# Nanobody variants against Halarchaeum thioredoxin

Target, thioredoxin from Halarchaeum: MAEREPDEIESLRAKRREDLIETAEAPSTPDDPVYVNSQSELEEAVGEYDVVLVDFYADWCGPCRMLEPVLESLATKTDAAVVKVDIEQNQPLATQYGVQGIPNVVVFANGEPVERVVGVRDEDYYANLVSEAGR

Starting nanobody, numbered sequentially rather than by an antibody scheme: DVQLVESGGGLVQPGGSLRLSCAASGDGTGIIKMGWYRQAPGKQRELVATIPRSEPNSYADSVKGRFTISRDNAKNTVYLQMNSLRPEDTAVYYCNAYRERDPYYHDFYWGQGTLVTVSS

In silico complex, binder last:
């Protein structure tokens, strides 16, 4: 169990408001998914944005392909960034986050995992999680 | 659940050959892809070869032309034929399997690994 135990609604006690002199607000989130291939790339991506949906996937995975349009919609309609991790190329990363099957979406809030979604769900399901994580 | 048991590892000279086996037992219904990974000392686990149910096999560039993945469905066993072995092929070799759990989710399983040492 490498990730945090998700709470019912919130886990944002650790959001540090260090005074990074440059800005007090998160950057605009990308409309397109960000693909990462290392721990350092993942850590950079989840730390850069307030809410990040990390999608652990594989190209041959039918349910993962069903999820793609849902995540694309969320990236344009919400403030969440979408990050994708190919589990065949990134087995250590998948293991670190306890991924035992795909699709597996881990919701990050302010650099910390706060929720996990196993399997494909409706867009509204993810949208609610994004809204809760952004509070 | 699925259990995977690798065998066939051992000590071999450069230029030699080995055949690894991965026997699947338990509820193997719905296995859609199997593969071999390897992990050399001090390095991260890397993909070596995959054998999907209905797609072409695939290989890492470092093993193309030397390694062949194959399957015997009657025995629920996947093989990795390793020819022209080199010292850099020394690693623990792991088998894995991906199973369609339902239309919305696939799970996967790992074996315990079998050691291959290529040394003169």
């Amino acid at each position: 169990m490498a990730e945090r135990e998700p709470d019912e609604i919130e886990s944002l006690r650790a959001k540090r408001r260090e005074d990074l002199i440059e800005t007090a607000e998160a950057p605009s989130t990308p409309d397109d998914p960000v693909y990462v291939n290392s721990q350092s790339e993942l850590e950079e991506a989840v730390g850069e944005y307030d809410v990040v949906l990390v999608d652990f996937y594989a190209d041959w995975c039918g349910p993962c392909r069903m999820l793609e349009p849902v995540l694309e919609s969320l990236a344009t309609k919400t403030d969440a960034a979408v990050v994708k991790v190919d589990i065949e190329q990134n087995q250590p990363l998948a293991t670190q986050y306890g991924v035992q099957g795909i699709p597996n979406v881990v919701v990050f809030a302010n650099g910390e995992p706060v929720e996990r979604v196993v399997g494909v769900r409706d867009e509204d399901y993810y949208a609610n999680l994004v809204s809760e994580a952004g509070r | 659940d699925v259990q995977l048991v690798e065998s066939g590892g051992g000590l071999v000279q450069p230029g030699g050959s080995l055949r690894l086996s991965c026997a699947a037992s338990g509820d193997g219904t719905g296995i859609i892809k199997m593969g071999w990974y390897r992990q050399a000392p001090g390095k991260q686990r890397e993909l070596v070869a995959t054998i999907p149910r209905s797609e072409p096999n695939s290989y890492a560039d470092s093993v193309k032309g030397r390694f062949t993945i194959s399957r015997d469905n009657a025995k629920n066993t996947v093989y990795l034929q390793m020819n022209s072995l080199r010292p850099e092929d020394t690693a623990v070799y792991y088998c894995n399997a991906y199973r369609e759990r339902d239309p919305y989710y696939h799970d996967f399983y790992w074996g315990q690994g079998t050691l291959v040492t290529v040394s003169s």

All structures and binding outcomes described here are computed predictions, not measurements.

1. The first variant mutates the nanobody's tyrosine 98 to leucine and aspartate 107 to glutamine, both in CDR3. Tyr98 packs against target Trp60 and Ile87, while Asp107 only grazes target Gln100 and Gly101. The pair is computed to be unfavorable. Leu98 no longer reaches Ile87, and binder Phe108 loses target Val99, which suggests looser hydrophobic packing.

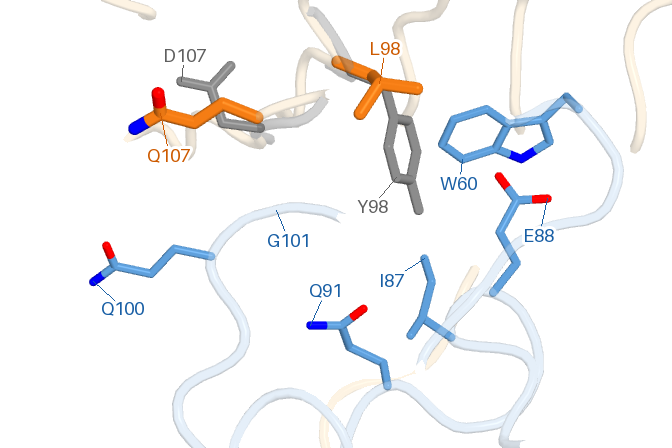
Tyrosine 98 to leucine and aspartate 107 to glutamine near target Trp60, Ile87 and Gln100, with old side chains gray, new ones orange and target residues blue. In every panel, a dashed line is a polar contact in that particular model; a bond that most other predictions lack is treated as absent in the text.

2. Further along CDR3, tyrosine 104 goes to glutamine and tyrosine 105 to leucine. Tyr104 contacts target Met66 and Val120, forming a backbone hydrogen bond with the latter. Tyr105 covers target Gly101, Ile102, Val118 and Gly119. This variant is expected to reduce affinity. The backbone bond survives, but the Met66 and Gly119 contacts disappear, and their combined loss may be the cost.

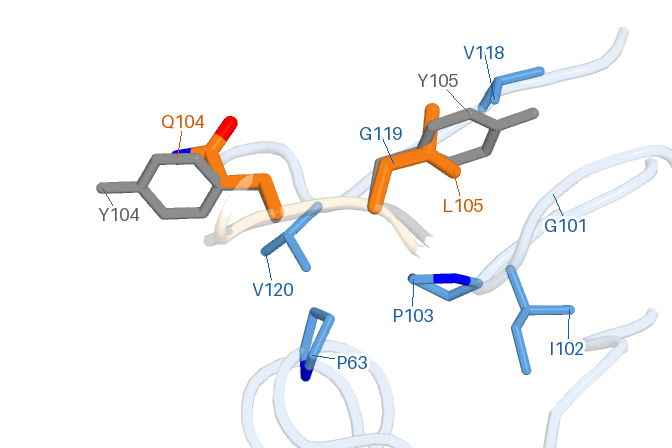
Tyrosine 104 to glutamine and tyrosine 105 to leucine, with target Ile102, Val118, Gly119 and Val120.

3. Proline 103 to alanine accompanies tyrosine 104 to asparagine. The binder's Pro103 lies at the fringe of target Pro63 and Met66, and Tyr104 rests on Met66 and Val120. Computed affinity is essentially unchanged. Ala103 stays peripheral, and Asn104 keeps the packing and backbone bond at Val120, so the Met66 contact appears dispensable.

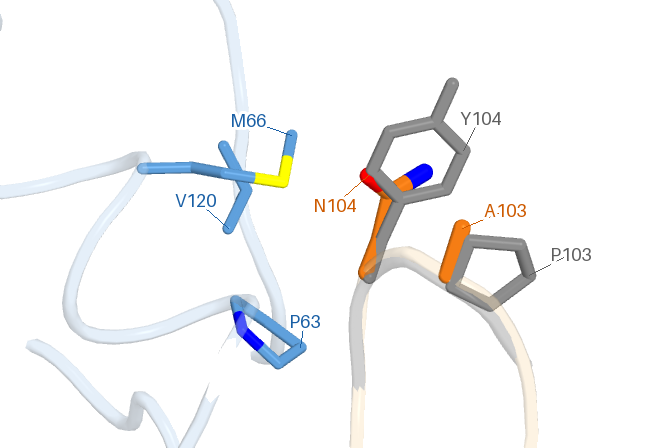
Proline 103 to alanine and tyrosine 104 to asparagine beside target Pro63, Met66 and Val120.

4. This variant combines lysine 33 to phenylalanine, in CDR1, with aspartate 107 to arginine. Lys33 lies against target Trp60 and forms a salt bridge with target Glu88, whereas Asp107 is marginal. The mutations are expected to reduce affinity. Phe33 touches both of lysine's partners but cannot pair with the charge, and binder His106 loses Trp60. These losses may outweigh new packing by binder Leu47 and Tyr98.

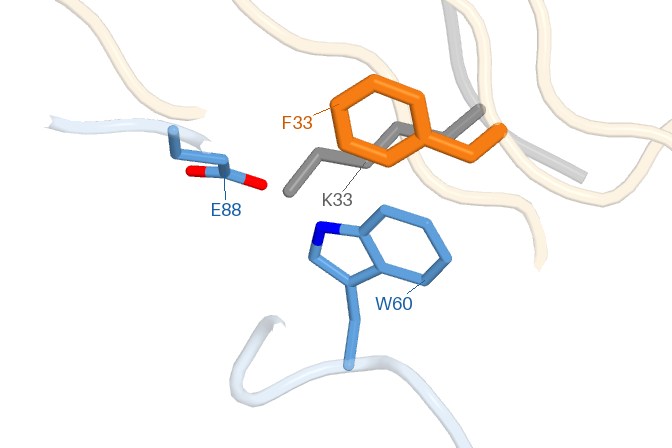
Lysine 33 to phenylalanine beside target Trp60 and Glu88.

5. Tyrosine 98 to asparagine is paired with tyrosine 104 to phenylalanine. The first tyrosine touches target Trp60 and Ile87, the second Met66 and Val120. The result is computed to be unfavorable. Phe104 preserves its predecessor's contacts, while Asn98 loses Ile87. That lost packing is a plausible cause, and hydrogen bonds gained by binder Tyr37 and Tyr105 evidently do not compensate.

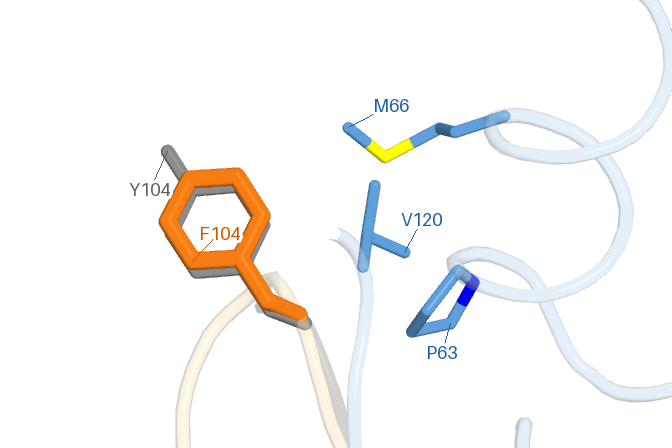
Tyrosine 104 to phenylalanine with target Pro63, Met66 and Val120.

6. Here tyrosine 98 goes to phenylalanine and phenylalanine 108 to tyrosine. Both original rings touch target Ile87. Phe108 also lies along target Val99, Gln100 and Gly101, with a backbone hydrogen bond to Gln100. The exchange is computed to be neutral. Phe98 adds target Ile102, and Tyr108 hydrogen-bonds to the Val99 backbone. Retaining both rings probably preserves the fit, although the extra contacts bring no clear gain.

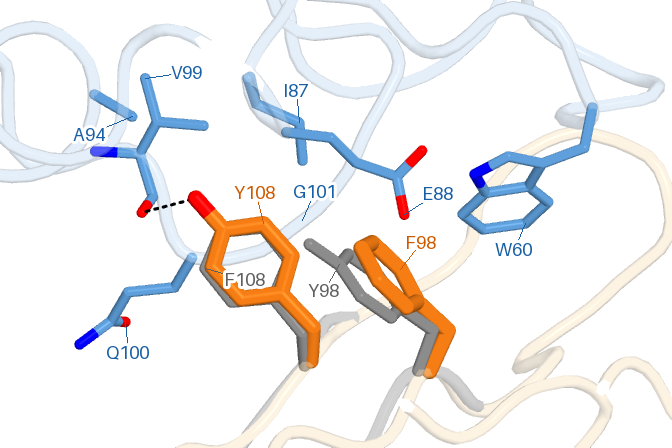
Tyrosine 98 to phenylalanine and phenylalanine 108 to tyrosine around target Trp60, Ile87, Val99 and Gln100.

7. The mutations are histidine 106 to arginine and phenylalanine 108 to valine. His106 sits against target Trp60, Cys61 and Pro63 and bonds backbone to backbone with Ile102. Phe108 spans target Ile87 and Val99 through Gly101. Together the changes are expected to reduce affinity. Both backbone bonds persist, but Arg106 gives up Trp60 and Cys61, and Val108 gives up Ile87 and Val99. Nonpolar surface is probably left poorly covered.

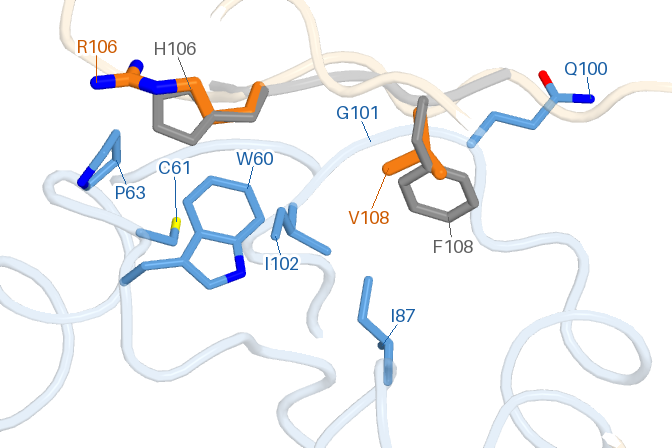
Histidine 106 to arginine and phenylalanine 108 to valine near target Trp60, Cys61, Pro63 and Ile87.

8. Tyrosine 104 to phenylalanine returns, now with tyrosine 105 to tryptophan. These tyrosines cover target Met66, Gly101, Ile102 and Val118 through Val120. This combination is computed to be unfavorable. The new rings touch the same residues as the old, so the contacts do not explain the decline.

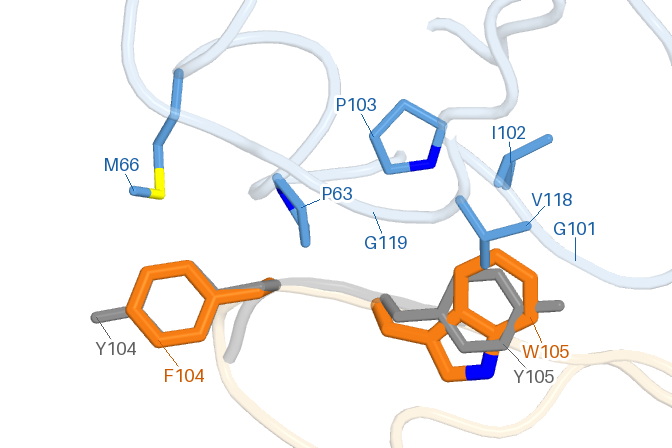
Tyrosine 104 to phenylalanine and tyrosine 105 to tryptophan, with target Met66, Ile102, Val118 and Gly119.

9. Lysine 33 goes to leucine and phenylalanine 108 to asparagine. In the parent sequence, Lys33 engages target Trp60 and Glu88, and Phe108 lies between Ile87 and the segment around Gln100. A reduction in affinity is expected. The nanobody adopts a different pose, with Leu33 on target Gly62, Pro63 and Met66 and Asn108 making no stable contact. Removing two anchors at once may destabilize the original arrangement.

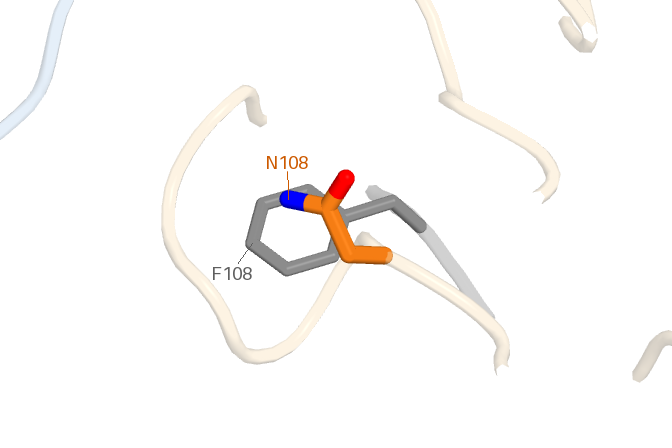
Phenylalanine 108 to asparagine, with the old binder laid onto the new pose and no target residue near enough to draw.

10. This variant carries tyrosine 104 to serine and tyrosine 105 to proline. Tyr104 supplies the backbone pairing with target Val120, and Tyr105 lies across Gly101, Ile102, Val118 and Gly119. The pair is computed to be strongly unfavorable. Ser104 shifts toward target Pro63 and still hydrogen-bonds to Val120, but the backbone-to-backbone pairing is gone, and Pro105 loses Gly119. Proline's constrained backbone may distort the loop.

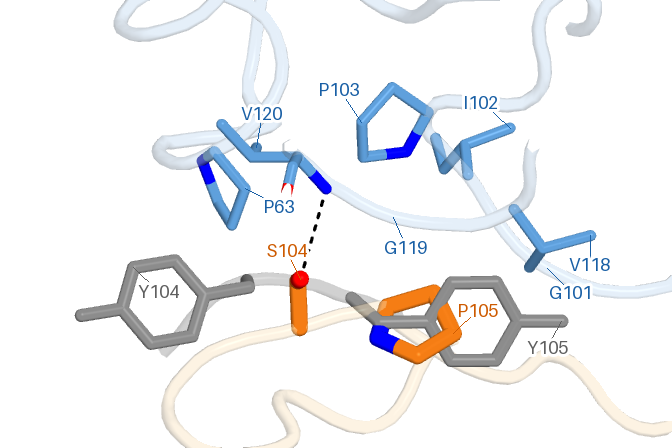
Tyrosine 104 to serine and tyrosine 105 to proline near target Pro63, Ile102, Val118 and Val120.

11. Tyrosine 98 to arginine comes with tyrosine 105 to glutamate. The replaced rings contact target Trp60 and Ile87, and Gly101, Ile102, Val118 and Gly119, respectively. Little change in affinity is expected. Arg98 keeps Trp60 and takes over the Glu88 salt bridge from binder Lys33, while Glu105 retains only Val118 and Gly119. Binder Ile32 and Lys33 leave Trp60, but new contacts from binder Tyr37, Arg45 and Tyr109 may balance the losses.

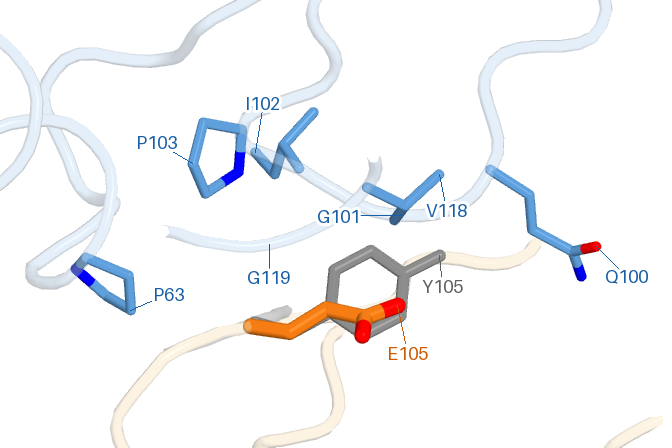
Tyrosine 105 to glutamate with target Gly101, Ile102, Val118 and Gly119.

12. The next mutations are tyrosine 105 to leucine and histidine 106 to leucine. Tyr105 occupies the target surface around Ile102 and Val118, and His106 meets Trp60, Cys61 and Pro63. They are expected to enhance affinity, and this variant becomes the parent sequence. Leu105 keeps all of the tyrosine's partners. Leu106 retains Trp60, Cys61 and the backbone bond, and trades Pro63 for packing on Ile102. Leucine likely suits this nonpolar site, though Leu105 also appears in unfavorable variant 2 and neither mutation is tested alone.

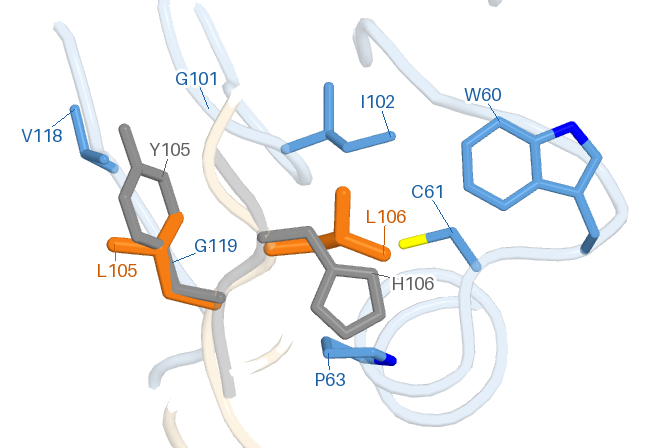
Tyrosine 105 to leucine and histidine 106 to leucine against target Trp60, Cys61, Ile102 and Val118.

13. On the new parent sequence, lysine 33 goes to tyrosine and tyrosine 98 to lysine. Both original residues touch target Trp60, with Lys33 also pairing with Glu88 and Tyr98 reaching Ile87. The swap is computed to be unfavorable. Tyr33 makes no lasting contact, and Lys98 holds only Trp60. Unlike Arg98 in variant 11, it forms no replacement salt bridge, which may contribute. Binder Ile32 and Trp110 also lose their contacts.

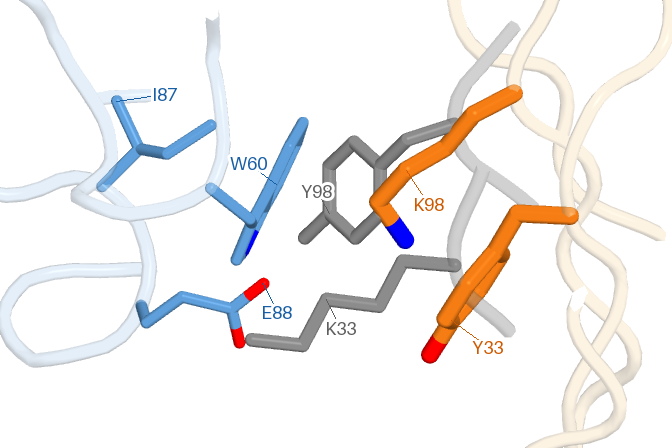
Lysine 33 to tyrosine and tyrosine 98 to lysine near target Trp60, Ile87 and Glu88.

14. Leucine 106 to glutamate is combined with aspartate 107 to tyrosine. Leu106 nestles against target Trp60, Cys61 and Ile102, while Asp107 skims Gln100 and Gly101. Affinity is expected to fall sharply. Glu106 keeps the backbone bond but places a carboxylate against Trp60, Cys61 and Pro63, and Tyr107 remains peripheral. Burying a charge without a partner is the likeliest penalty.

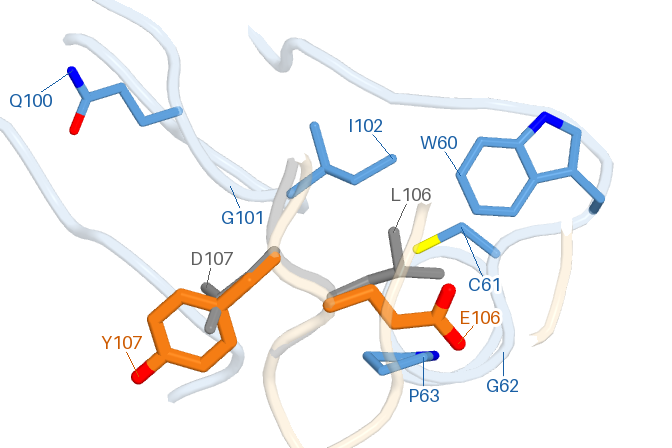
Leucine 106 to glutamate and aspartate 107 to tyrosine near target Trp60, Cys61, Pro63 and Ile102.

15. Lysine 33 to alanine joins serine 58 to arginine, in CDR2. Lys33 contacts target Trp60 and Glu88, whereas Ser58 has no consistent partner. The variant is computed to be favorable and becomes the parent sequence. Ala33 still touches Trp60, and Arg58 forms salt bridges with target Asp59 and Glu88. Binder Thr50 and Pro52 now pack on Trp60, and Thr50 hydrogen-bonds to Glu88. The smaller residue may let CDR2 approach while arginine supplies the missing charge.

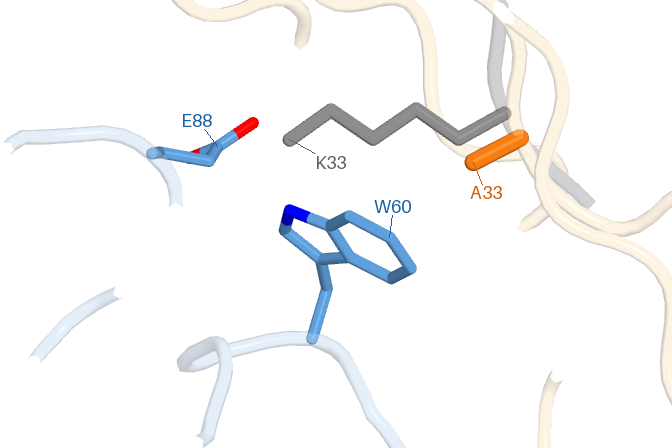
Lysine 33 to alanine beside target Trp60 and Glu88.

16. This variant has proline 52 to valine and tyrosine 104 to lysine. Pro52, in CDR2, rests on target Trp60, and Tyr104 on Met66 and Val120. The computed effect is negligible. Val52 maintains the Trp60 contact, although binder Glu55 loses it and Leu106 stops packing on target Ile102. Lys104 drops Met66 but keeps Val120 and the backbone bond, again suggesting that this position needs no ring.

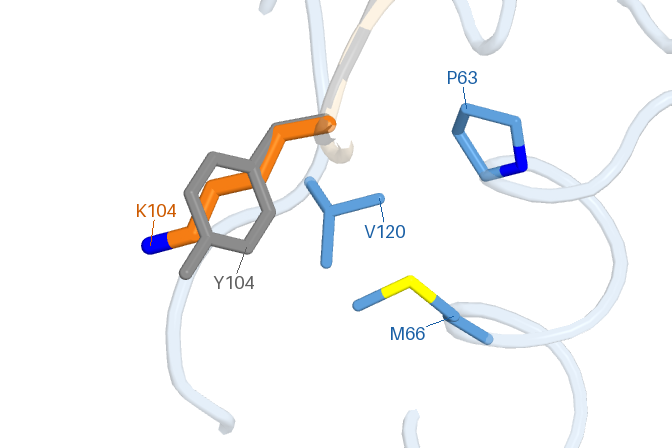
Tyrosine 104 to lysine with target Pro63, Met66 and Val120.

17. Tyrosine 98 goes to tryptophan and phenylalanine 108 to glycine. Tyr98 contacts target Trp60 and Ile87, and Phe108 now covers Ile87 and Val99 through Ile102. The mutations are expected to enhance affinity, and both are carried forward. Trp98 extends across Trp60, Ile87, Gln100, Gly101 and Ile102, while Gly108 keeps only the backbone bond to Gln100. The indole appears to fill space vacated by the phenyl ring, a compensation absent from variants 7 and 9. Binder Arg58 also gains target Asp86 and Gln89.

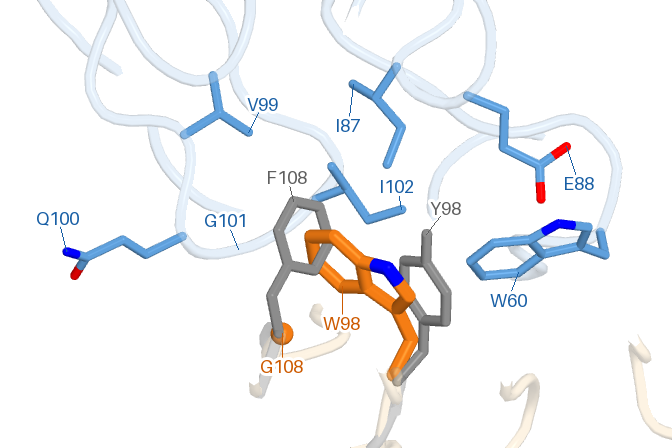
Tyrosine 98 to tryptophan and phenylalanine 108 to glycine among target Trp60, Ile87, Gln100, Gly101 and Ile102.

Variant 17 is the best design overall. It differs from the starting nanobody by Ala33, Arg58, Trp98, Leu105, Leu106 and Gly108, and is computed to be far more favorable, with a confidently predicted interface.

Final sequence: DVQLVESGGGLVQPGGSLRLSCAASGDGTGIIAMGWYRQAPGKQRELVATIPRSEPNRYADSVKGRFTISRDNAKNTVYLQMNSLRPEDTAVYYCNAWRERDPYLLDGYWGQGTLVTVSS

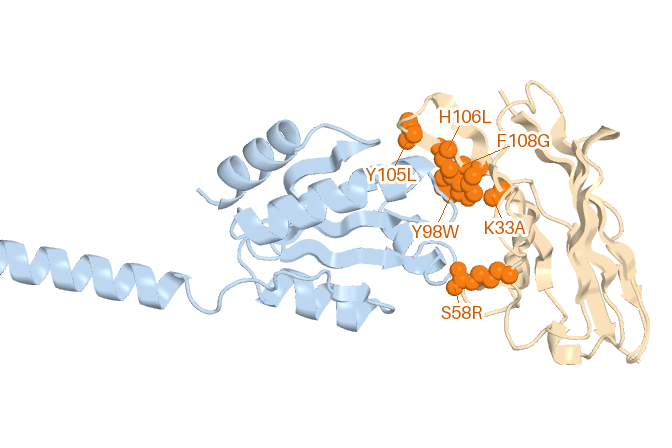
The final complex, with the target pale blue, the nanobody pale orange and side chains that differ from the start as orange spheres.

The predictions favor nonpolar coverage of target Trp60, Cys61, Ile87 and Ile102. This comes from leucine at binder position 106 and a large aromatic at 98, with tryptophan there paired with glycine at 108. Leu105 continues the coverage to target Val118 and Gly119. Backbone hydrogen bonds from binder positions 104, 106 and 108 to target Val120, Ile102 and Gln100 hold CDR3 in place, and 104 can accept a polar side chain such as asparagine or lysine.

The target's acidic patch at Asp86 and Glu88 appears to want a positive partner, best supplied here by binder Arg58 alongside a small residue at 33. Binder Pro52 and Glu55 flank Trp60, with Glu55 also forming a salt bridge to target Arg65. Framework residues Tyr37, Trp110 and Gln44 cover target Gln91 and Pro92.

Because every variant changes two residues, these preferences are inferences from pairs. The predictions argue against a charge at binder position 106, proline at 105, bulky hydrophobic residues at 33, and shrinking 108 without enlarging 98. Every variant that replaces binder Asp107 is also computed to be unfavorable, so keeping it is the cautious choice despite its slight contact.